The target is a cyclic nucleotide-binding domain-containing protein from Rhodospirillaceae, possibly represented here by a single domain.

Target sequence: MGLQQEVQTLRMVPMFSQLDPARLKLISFASERVQIMPGEEFIREGEEGEDAFVLLSGRAEVTLEGGETHVKLGEVAENQIVGMIALLSHGRRTATVRALEPLECLRLPKDVFHQMVRDLPDFALAVMRDLSDALERQTAHFREVLDDHADRDAKH

The site spans strands, loops and helical segments, mixing exposed hydrophobic side chains with many glutamates and a few arginines. The binder is an antibody Fv, numbered sequentially along each chain.

Starting design: VH: EVQLVESGGGVVQPGGSLRLSCAVSGFTSSNGYMHWVRQAPGKGLDWVSLIVLDSDTTYYADSVKGRFTISRDSSKNSLYLQMNSLRTEDTALYYCAKNEREGRYNNLIGIDIWGQGTMVTVSS VL: DIQMTQSPSSLSASVGDRVTITCRASQSIGTWFNWYQQKPGKAPKLLIYVASNLQSGVPSRFSGSGSGTDFTLTISSLQPEDFATYYCQQTYNYSFTFGPGTKVDIK

Modelled complex:
Amino acid sequence: MGLQQEVQTLRMVPMFSQLDPARLKLISFASERVQIMPGEEFIREGEEGEDAFVLLSGRAEVTLEGGETHVKLGEVAENQIVGMIALLSHGRRTATVRALEPLECLRLPKDVFHQMVRDLPDFALAVMRDLSDALERQTAHFREVLDDHADRDAKH
Amino acid sequence: EVQLVESGGGVVQPGGSLRLSCAVSGFTSSNGYMHWVRQAPGKGLDWVSLIVLDSDTTYYADSVKGRFTISRDSSKNSLYLQMNSLRTEDTALYYCAKNEREGRYNNLIGIDIWGQGTMVTVSS
Amino acid sequence: DIQMTQSPSSLSASVGDRVTITCRASQSIGTWFNWYQQKPGKAPKLLIYVASNLQSGVPSRFSGSGSGTDFTLTISSLQPEDFATYYCQQTYNYSFTFGPGTKVDIK
């Protein structure tokens, strides 16, 4: 995939969609193209966050560790980005992301991500929207868990 | 410098078994894959098997599934190929090979470190 | 599993010629694709990975292109040391099959 095609793919990602072509070329140049095999966990809960990943092709799943079981939070696919929370919080990964099929990604280094958030207000707003959507999904999942516990308690 | 040295090749009758070994020496990362790749005399390259170094998950070419088993012993820095139910078409020079890299995110799916090979001949 | 074909099976060319070798996968494999060079009596050498990235130490006269099912290796100006057999390889989904090879002879 050439630089022009990587730029077009980045434009399909909602949080990058309002960036001008020169910015998209800089992001693409500063990013590393990586391939991830099915079953590989390229983001592991609890590890330090050093990068985010824009999916160019393939699908991945997002899970939380629950002892010996994993709670699935959802899937991510082409034109989506994962791994931003640890970069914003200056903390550790909050979930595990595992490839479901062969992935091609652009790996966005932490320092590039931070520069964009500082310099590009529309990008920063798009990041906030993505985080708000993730929170809504997590809240909906938590409510489902509460409903399951209430159902089990009612059967006693 | 990373070096791979294969051993255990020889002559065996059809239906027989052999175990190939690959000794790994020099500086190498614990990431990536190790492979067996074979080449029959005068023929092309034929990928046989790989093992994922950080999980020990294994994969095989269709032609050897159920007959060959790849494994490793990290304490001895060694890779193995157990070959059972050998056939004349398994006759080949068997290479041990590796992707050399650091970290778990990379484009180095290509095999950049190769041994010299060990010859397996399956004939009556 | 995924079948790889190469064309031509062999060719002869003069020093300085532009040489093109093609490879086709039986299904789309994105850019999960490599090129190798092998000289007689030697182990293979990685030339190009992820369809178009030149491996360290490989001369810039080598280039790769393509994605999906069709891939091309180009040698822009053939040199005497390029006498070898060239193999493509797909690396999709833990299946790392090689193509049958293209033998390049120097006239």

Binder residues are labelled heavy or light, and all others belong to the target. Every structure and every effect on binding described here comes from computation, not experiment. Each candidate is made from the incumbent, the best design so far, and compared with it.

The first candidate carries light W32F and light N53R, and it outperforms the starting design in silico. Light Trp32, in CDR-L1, lies against Gln35, Ile36, Met37 and Pro102. The smaller phenylalanine gives up Ile36 but adds Leu103 and Glu104. In CDR-L2, light Asn53 has no stable partner, whereas arginine forms a salt bridge with Glu6. Either change could account for the gain, and both are carried forward.

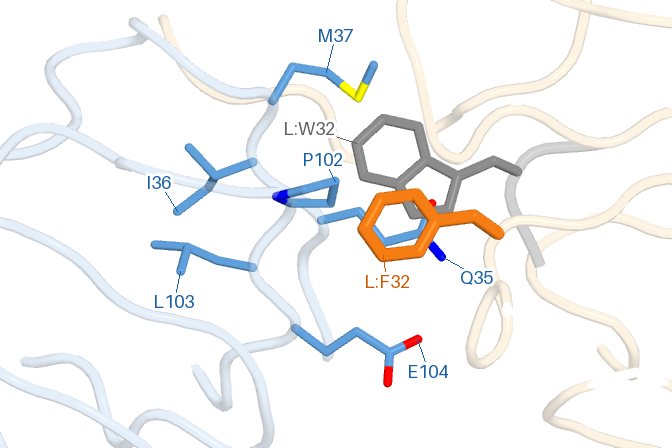
Light W32F beside Gln35, Met37, Pro102 and Glu104, with the old side chain gray, the new one orange and target residues blue. These views use one predicted model apiece and draw its polar contacts as dashes; a bond that most other predictions lack is treated as absent in the text.

With heavy R101D and light S52K, the design underperforms in silico. Heavy Arg101, in CDR-H3, only grazes Glu40, and aspartate finds no lasting contact. Light Ser52 hydrogen-bonds to Gln5, while the longer lysine merely brushes Gly2 and Gln5. The lost bond may matter, as may the charge reversal near an acidic surface.

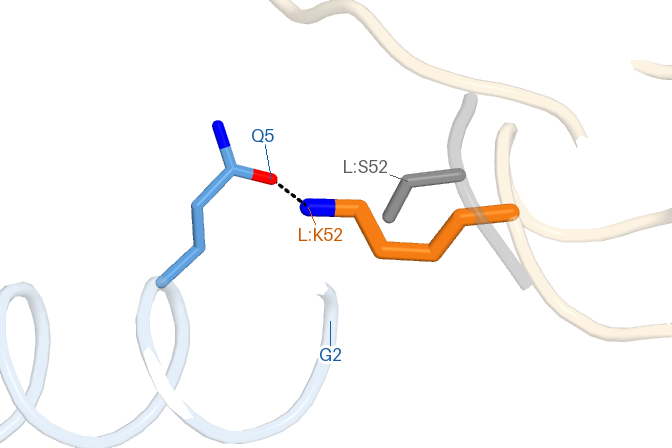
Light S52K with Gly2 and Gln5.

Light R53E together with light Y94D underperforms by a wide margin in silico. The salt bridge to Glu6 gives way to two negative charges in close proximity. In CDR-L3, light Tyr94 covers Met37 and Pro38 and hydrogen-bonds to the Pro38 backbone, but aspartate scarcely reaches Met37. Repulsion and lost packing probably both contribute.

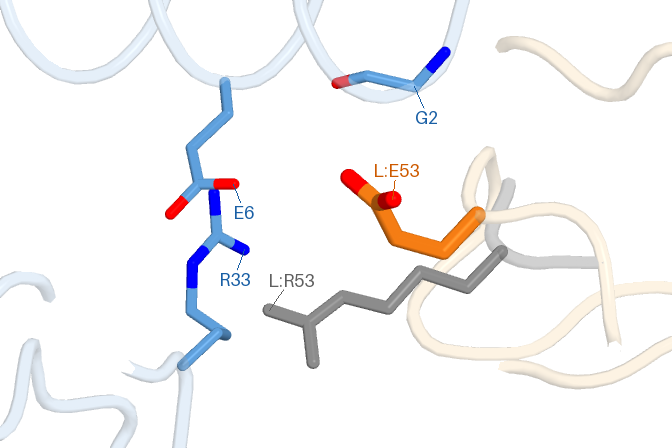
Light R53E with Gly2, Glu6 and Arg33.

Pairing heavy Y105L with light Y94K leaves the candidate far behind the incumbent in silico. Heavy Tyr105, in CDR-H3, rests against Val34, Phe42, Phe53 and Arg107 and hydrogen-bonds to Asp51. Leucine keeps only Arg107, suggesting that hydrophobicity cannot substitute for the reach of a broad ring. Light Lys94 retains packing on Pro38 but loses Met37 and the backbone bond.

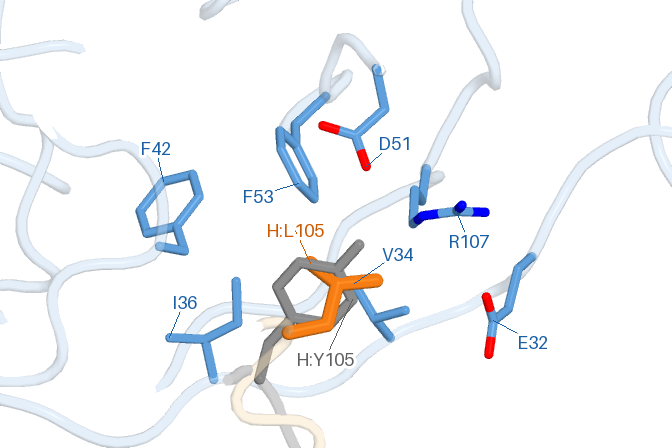
Heavy Y105L among Val34, Phe42, Asp51, Phe53 and Arg107.

A candidate bearing heavy L108P and light G30R outperforms the incumbent in silico. Heavy Leu108 makes no steady contact, but proline settles against Gln35 and Met37 and may stiffen CDR-H3. Light Gly30 is only just in range of Glu104. Arginine forms a salt bridge with that glutamate, lies along Ser57 and Pro102, and hydrogen-bonds to Ser57 and the Pro102 backbone, using both its aliphatic stem and its charged tip. Elsewhere, heavy Arg104 gains a salt bridge with Glu50 and a backbone hydrogen bond to Arg44. The credit cannot be divided, and this pair joins the incumbent.

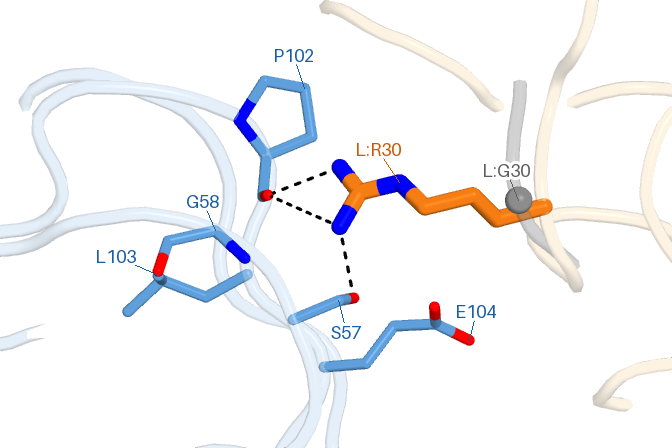
Light G30R with Ser57, Pro102 and Glu104.

Heavy Y105D combined with light Y94F underperforms severely in silico. The complex cannot be modelled with confidence, so the new contacts are unknown. Aspartate would bring a short, charged group to the largely hydrophobic patch under heavy Tyr105. Phenylalanine preserves the ring of light Tyr94 but lacks the hydroxyl for its bonds to the Pro38 backbone and, in this incumbent, Glu40.

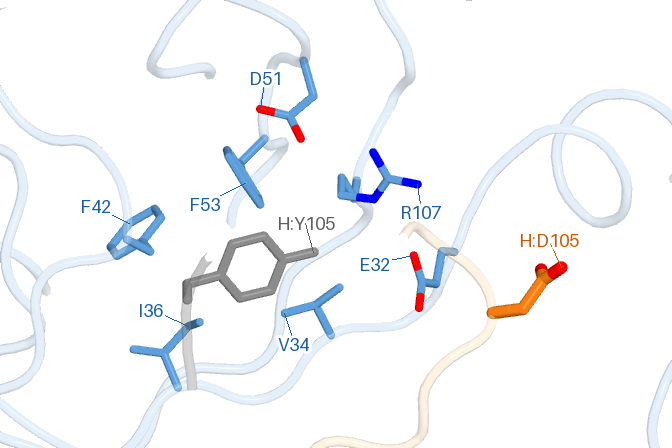
Heavy Y105D, laid onto the incumbent's pose, among Val34, Ile36, Phe42, Phe53 and Arg107.

Heavy G103S and heavy N107S roughly match the incumbent in silico. Neither glycine nor serine at heavy 103 holds a target contact, and heavy Ser107 hydrogen-bonds to the Gln35 backbone just as asparagine does. These CDR-H3 positions appear to tolerate serine, but the mutations are not retained.

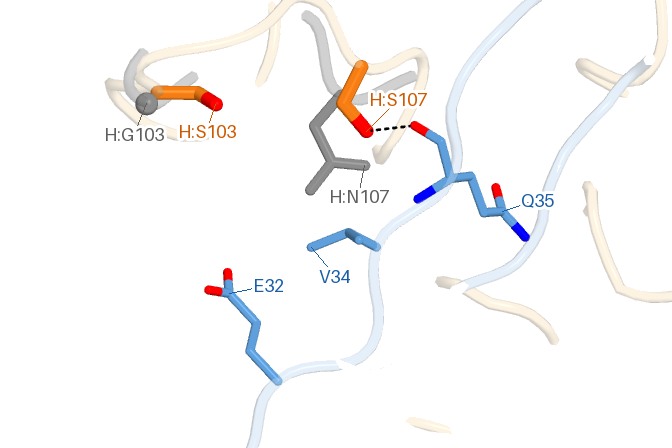
Heavy N107S and heavy G103S, shown with Glu32, Val34 and Gln35.

Introducing light R30G and light R53S makes the design underperform in silico. Glycine surrenders the network around Ser57, Pro102 and Glu104. Serine hardly meets Glu6, whereas light Arg53 pairs with its charge and packs against both it and Arg33. The result supports the arginines jointly, without showing which matters more.

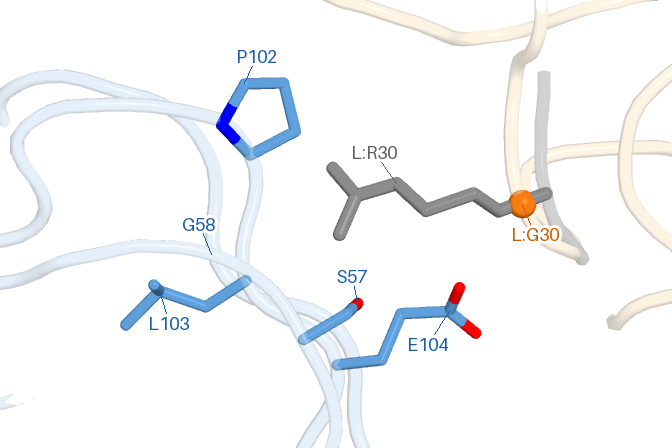
Light R30G with Ser57, Pro102 and Glu104.

The candidate with light F32Y and light S52G underperforms heavily in silico. Tyrosine keeps Pro102 and hydrogen-bonds to Glu104, but loses the phenylalanine's packing on Gln35 and Glu104. Light Ser52, which in this incumbent lies against Gln5 and hydrogen-bonds to Glu6, becomes a glycine with no stable contact. The pose shifts, parting heavy Pro108 from Gln35 and heavy Arg104 from Glu50. A new hydrogen bond need not pay for a disturbed fit.

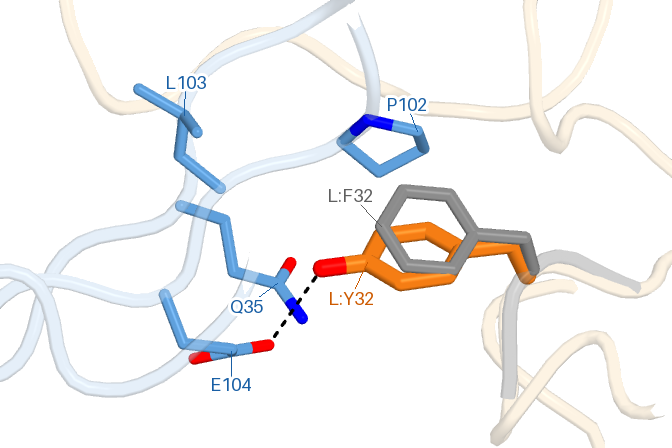
Light F32Y with Gln35, Pro102 and Glu104, the old binder laid onto the new pose.

For light T31R with light N93H, the computed outcome is a large decline. Light Thr31 hydrogen-bonds to Arg33, Gln35 and Glu104. Arginine retains only the backbone bond to Gln35 and brings positive charge close to Arg33, so the side chain that suits the neighbouring position seems misplaced here. Light Asn93 has only glancing contacts with Met37, Pro38 and Pro102, which histidine loses, making position 31 the likelier cause.

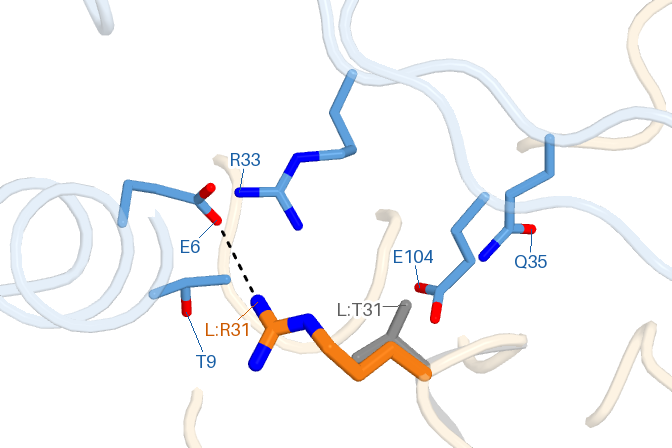
Light T31R with Arg33, Gln35 and Glu104.

Light F32A alongside light S52R also greatly underperforms in silico. No reliable pose emerges, leaving the explanation tentative. Alanine removes the ring that lies on Gln35, Pro102 and Glu104, while arginine may be too bulky for the serine's place beside Gln5 and Glu6.

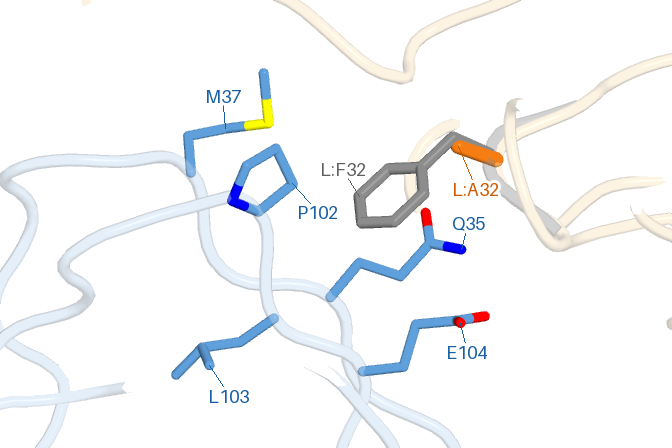
Light F32A, laid onto the incumbent's pose, with Gln35, Pro102 and Glu104.

When heavy P108A accompanies light F32W, the candidate underperforms in silico. Alanine keeps Met37 but lets go of Gln35. The restored tryptophan covers Gln35, Ile36, Met37 and Pro102 and hydrogen-bonds to Glu104, yet heavy Arg104 loses Glu50 and heavy Tyr105 loses Phe42. The local contacts alone do not explain the decline, which may reflect these changes in CDR-H3.

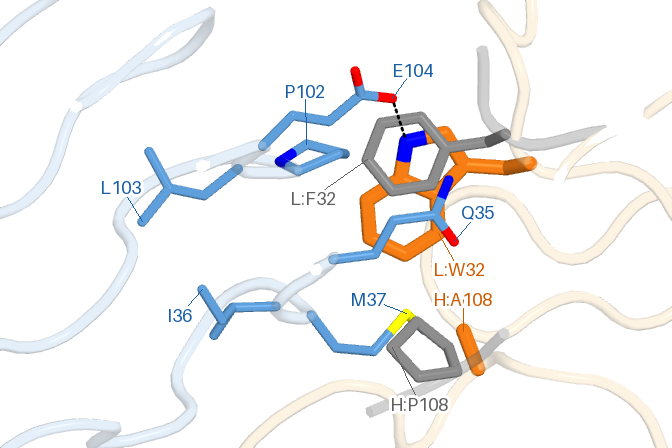
Light F32W and heavy P108A with Gln35, Ile36, Met37, Pro102 and Glu104.

Heavy N106K plus light S52G falls short of the incumbent in silico. Heavy Asn106 packs against Glu40 and hydrogen-bonds to it. Lysine might be expected to pair with that glutamate, but instead lies against the like-charged Arg107. Light Gly52 exchanges the serine's hold on Gln5 and Glu6 for faint contact with Met1 and Gly2.

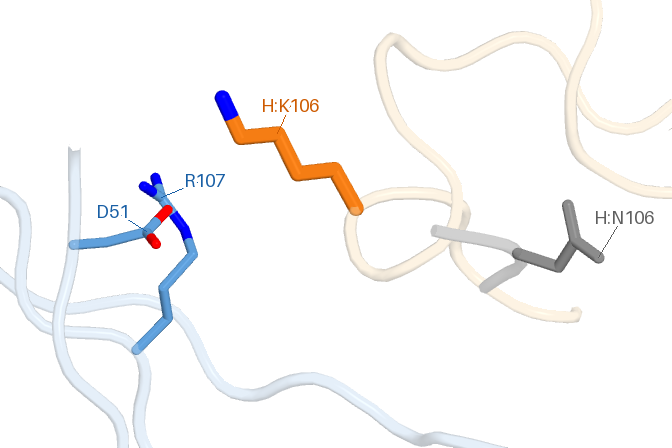
Heavy N106K with Asp51 and Arg107, the old binder laid onto the new pose.

Light T31N with light Y94L underperforms by a large margin in silico. Asparagine preserves the hydrogen bonds to Gln35 but not those to Arg33 and Glu104. Leucine touches Met37 while abandoning the tyrosine's packing and bonds at Pro38 and Glu40. Each replacement reproduces only part of what the original does.

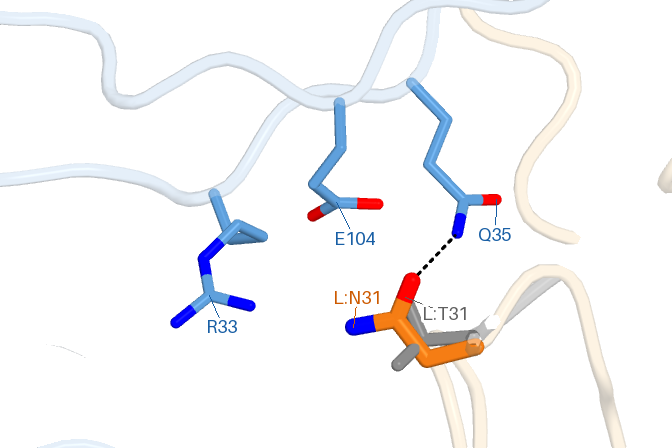
Light T31N with Arg33, Gln35 and Glu104.

The best design overall is therefore the fifth candidate, which carries heavy L108P and light G30R, W32F and N53R. It outperforms the starting design in silico, and its interface is predicted with moderate confidence.

Final design: VH: EVQLVESGGGVVQPGGSLRLSCAVSGFTSSNGYMHWVRQAPGKGLDWVSLIVLDSDTTYYADSVKGRFTISRDSSKNSLYLQMNSLRTEDTALYYCAKNEREGRYNNPIGIDIWGQGTMVTVSS VL: DIQMTQSPSSLSASVGDRVTITCRASQSIRTFFNWYQQKPGKAPKLLIYVASRLQSGVPSRFSGSGSGTDFTLTISSLQPEDFATYYCQQTYNYSFTFGPGTKVDIK

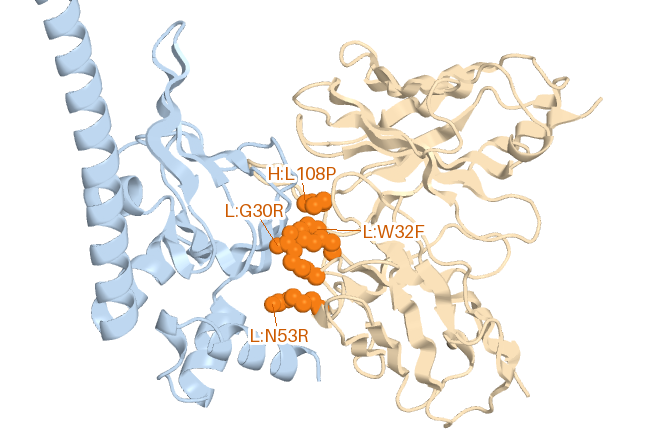
The final complex, with the target pale blue, the binder pale orange and the side chains that differ from the start as orange spheres.

Because mutations always come in pairs, the preferences of single positions remain inferences. The predictions favor an interface built on aromatic rings: heavy Tyr105 on the patch formed by Val34, Ile36, Phe42 and Phe53, light Tyr94 across Met37, Pro38 and Glu40, and light Phe32 against Gln35 and Pro102, with heavy Pro108 close by on Gln35 and Met37. Around these, they favor arginines that reach glutamates, at light 30 for Glu104 and light 53 for Glu6. Heavy Arg104, never itself mutated, plays a similar part at Glu47 and Glu50. Compact hydrogen-bonding side chains suit light Thr31, light Ser52 and heavy Asn106, while heavy 103 and 107 accept serine.

The predictions disfavor replacing either tyrosine, enlarging or truncating light Phe32, and putting glycine or a long basic side chain at light 52. They also argue against negative charge beside Glu6 and positive charge beside Arg33 at light 31 or beside Arg107 at heavy 106. Although the site is acidic overall, added positive charge appears to help only where it can reach a carboxylate without displacing an existing hydrogen bond.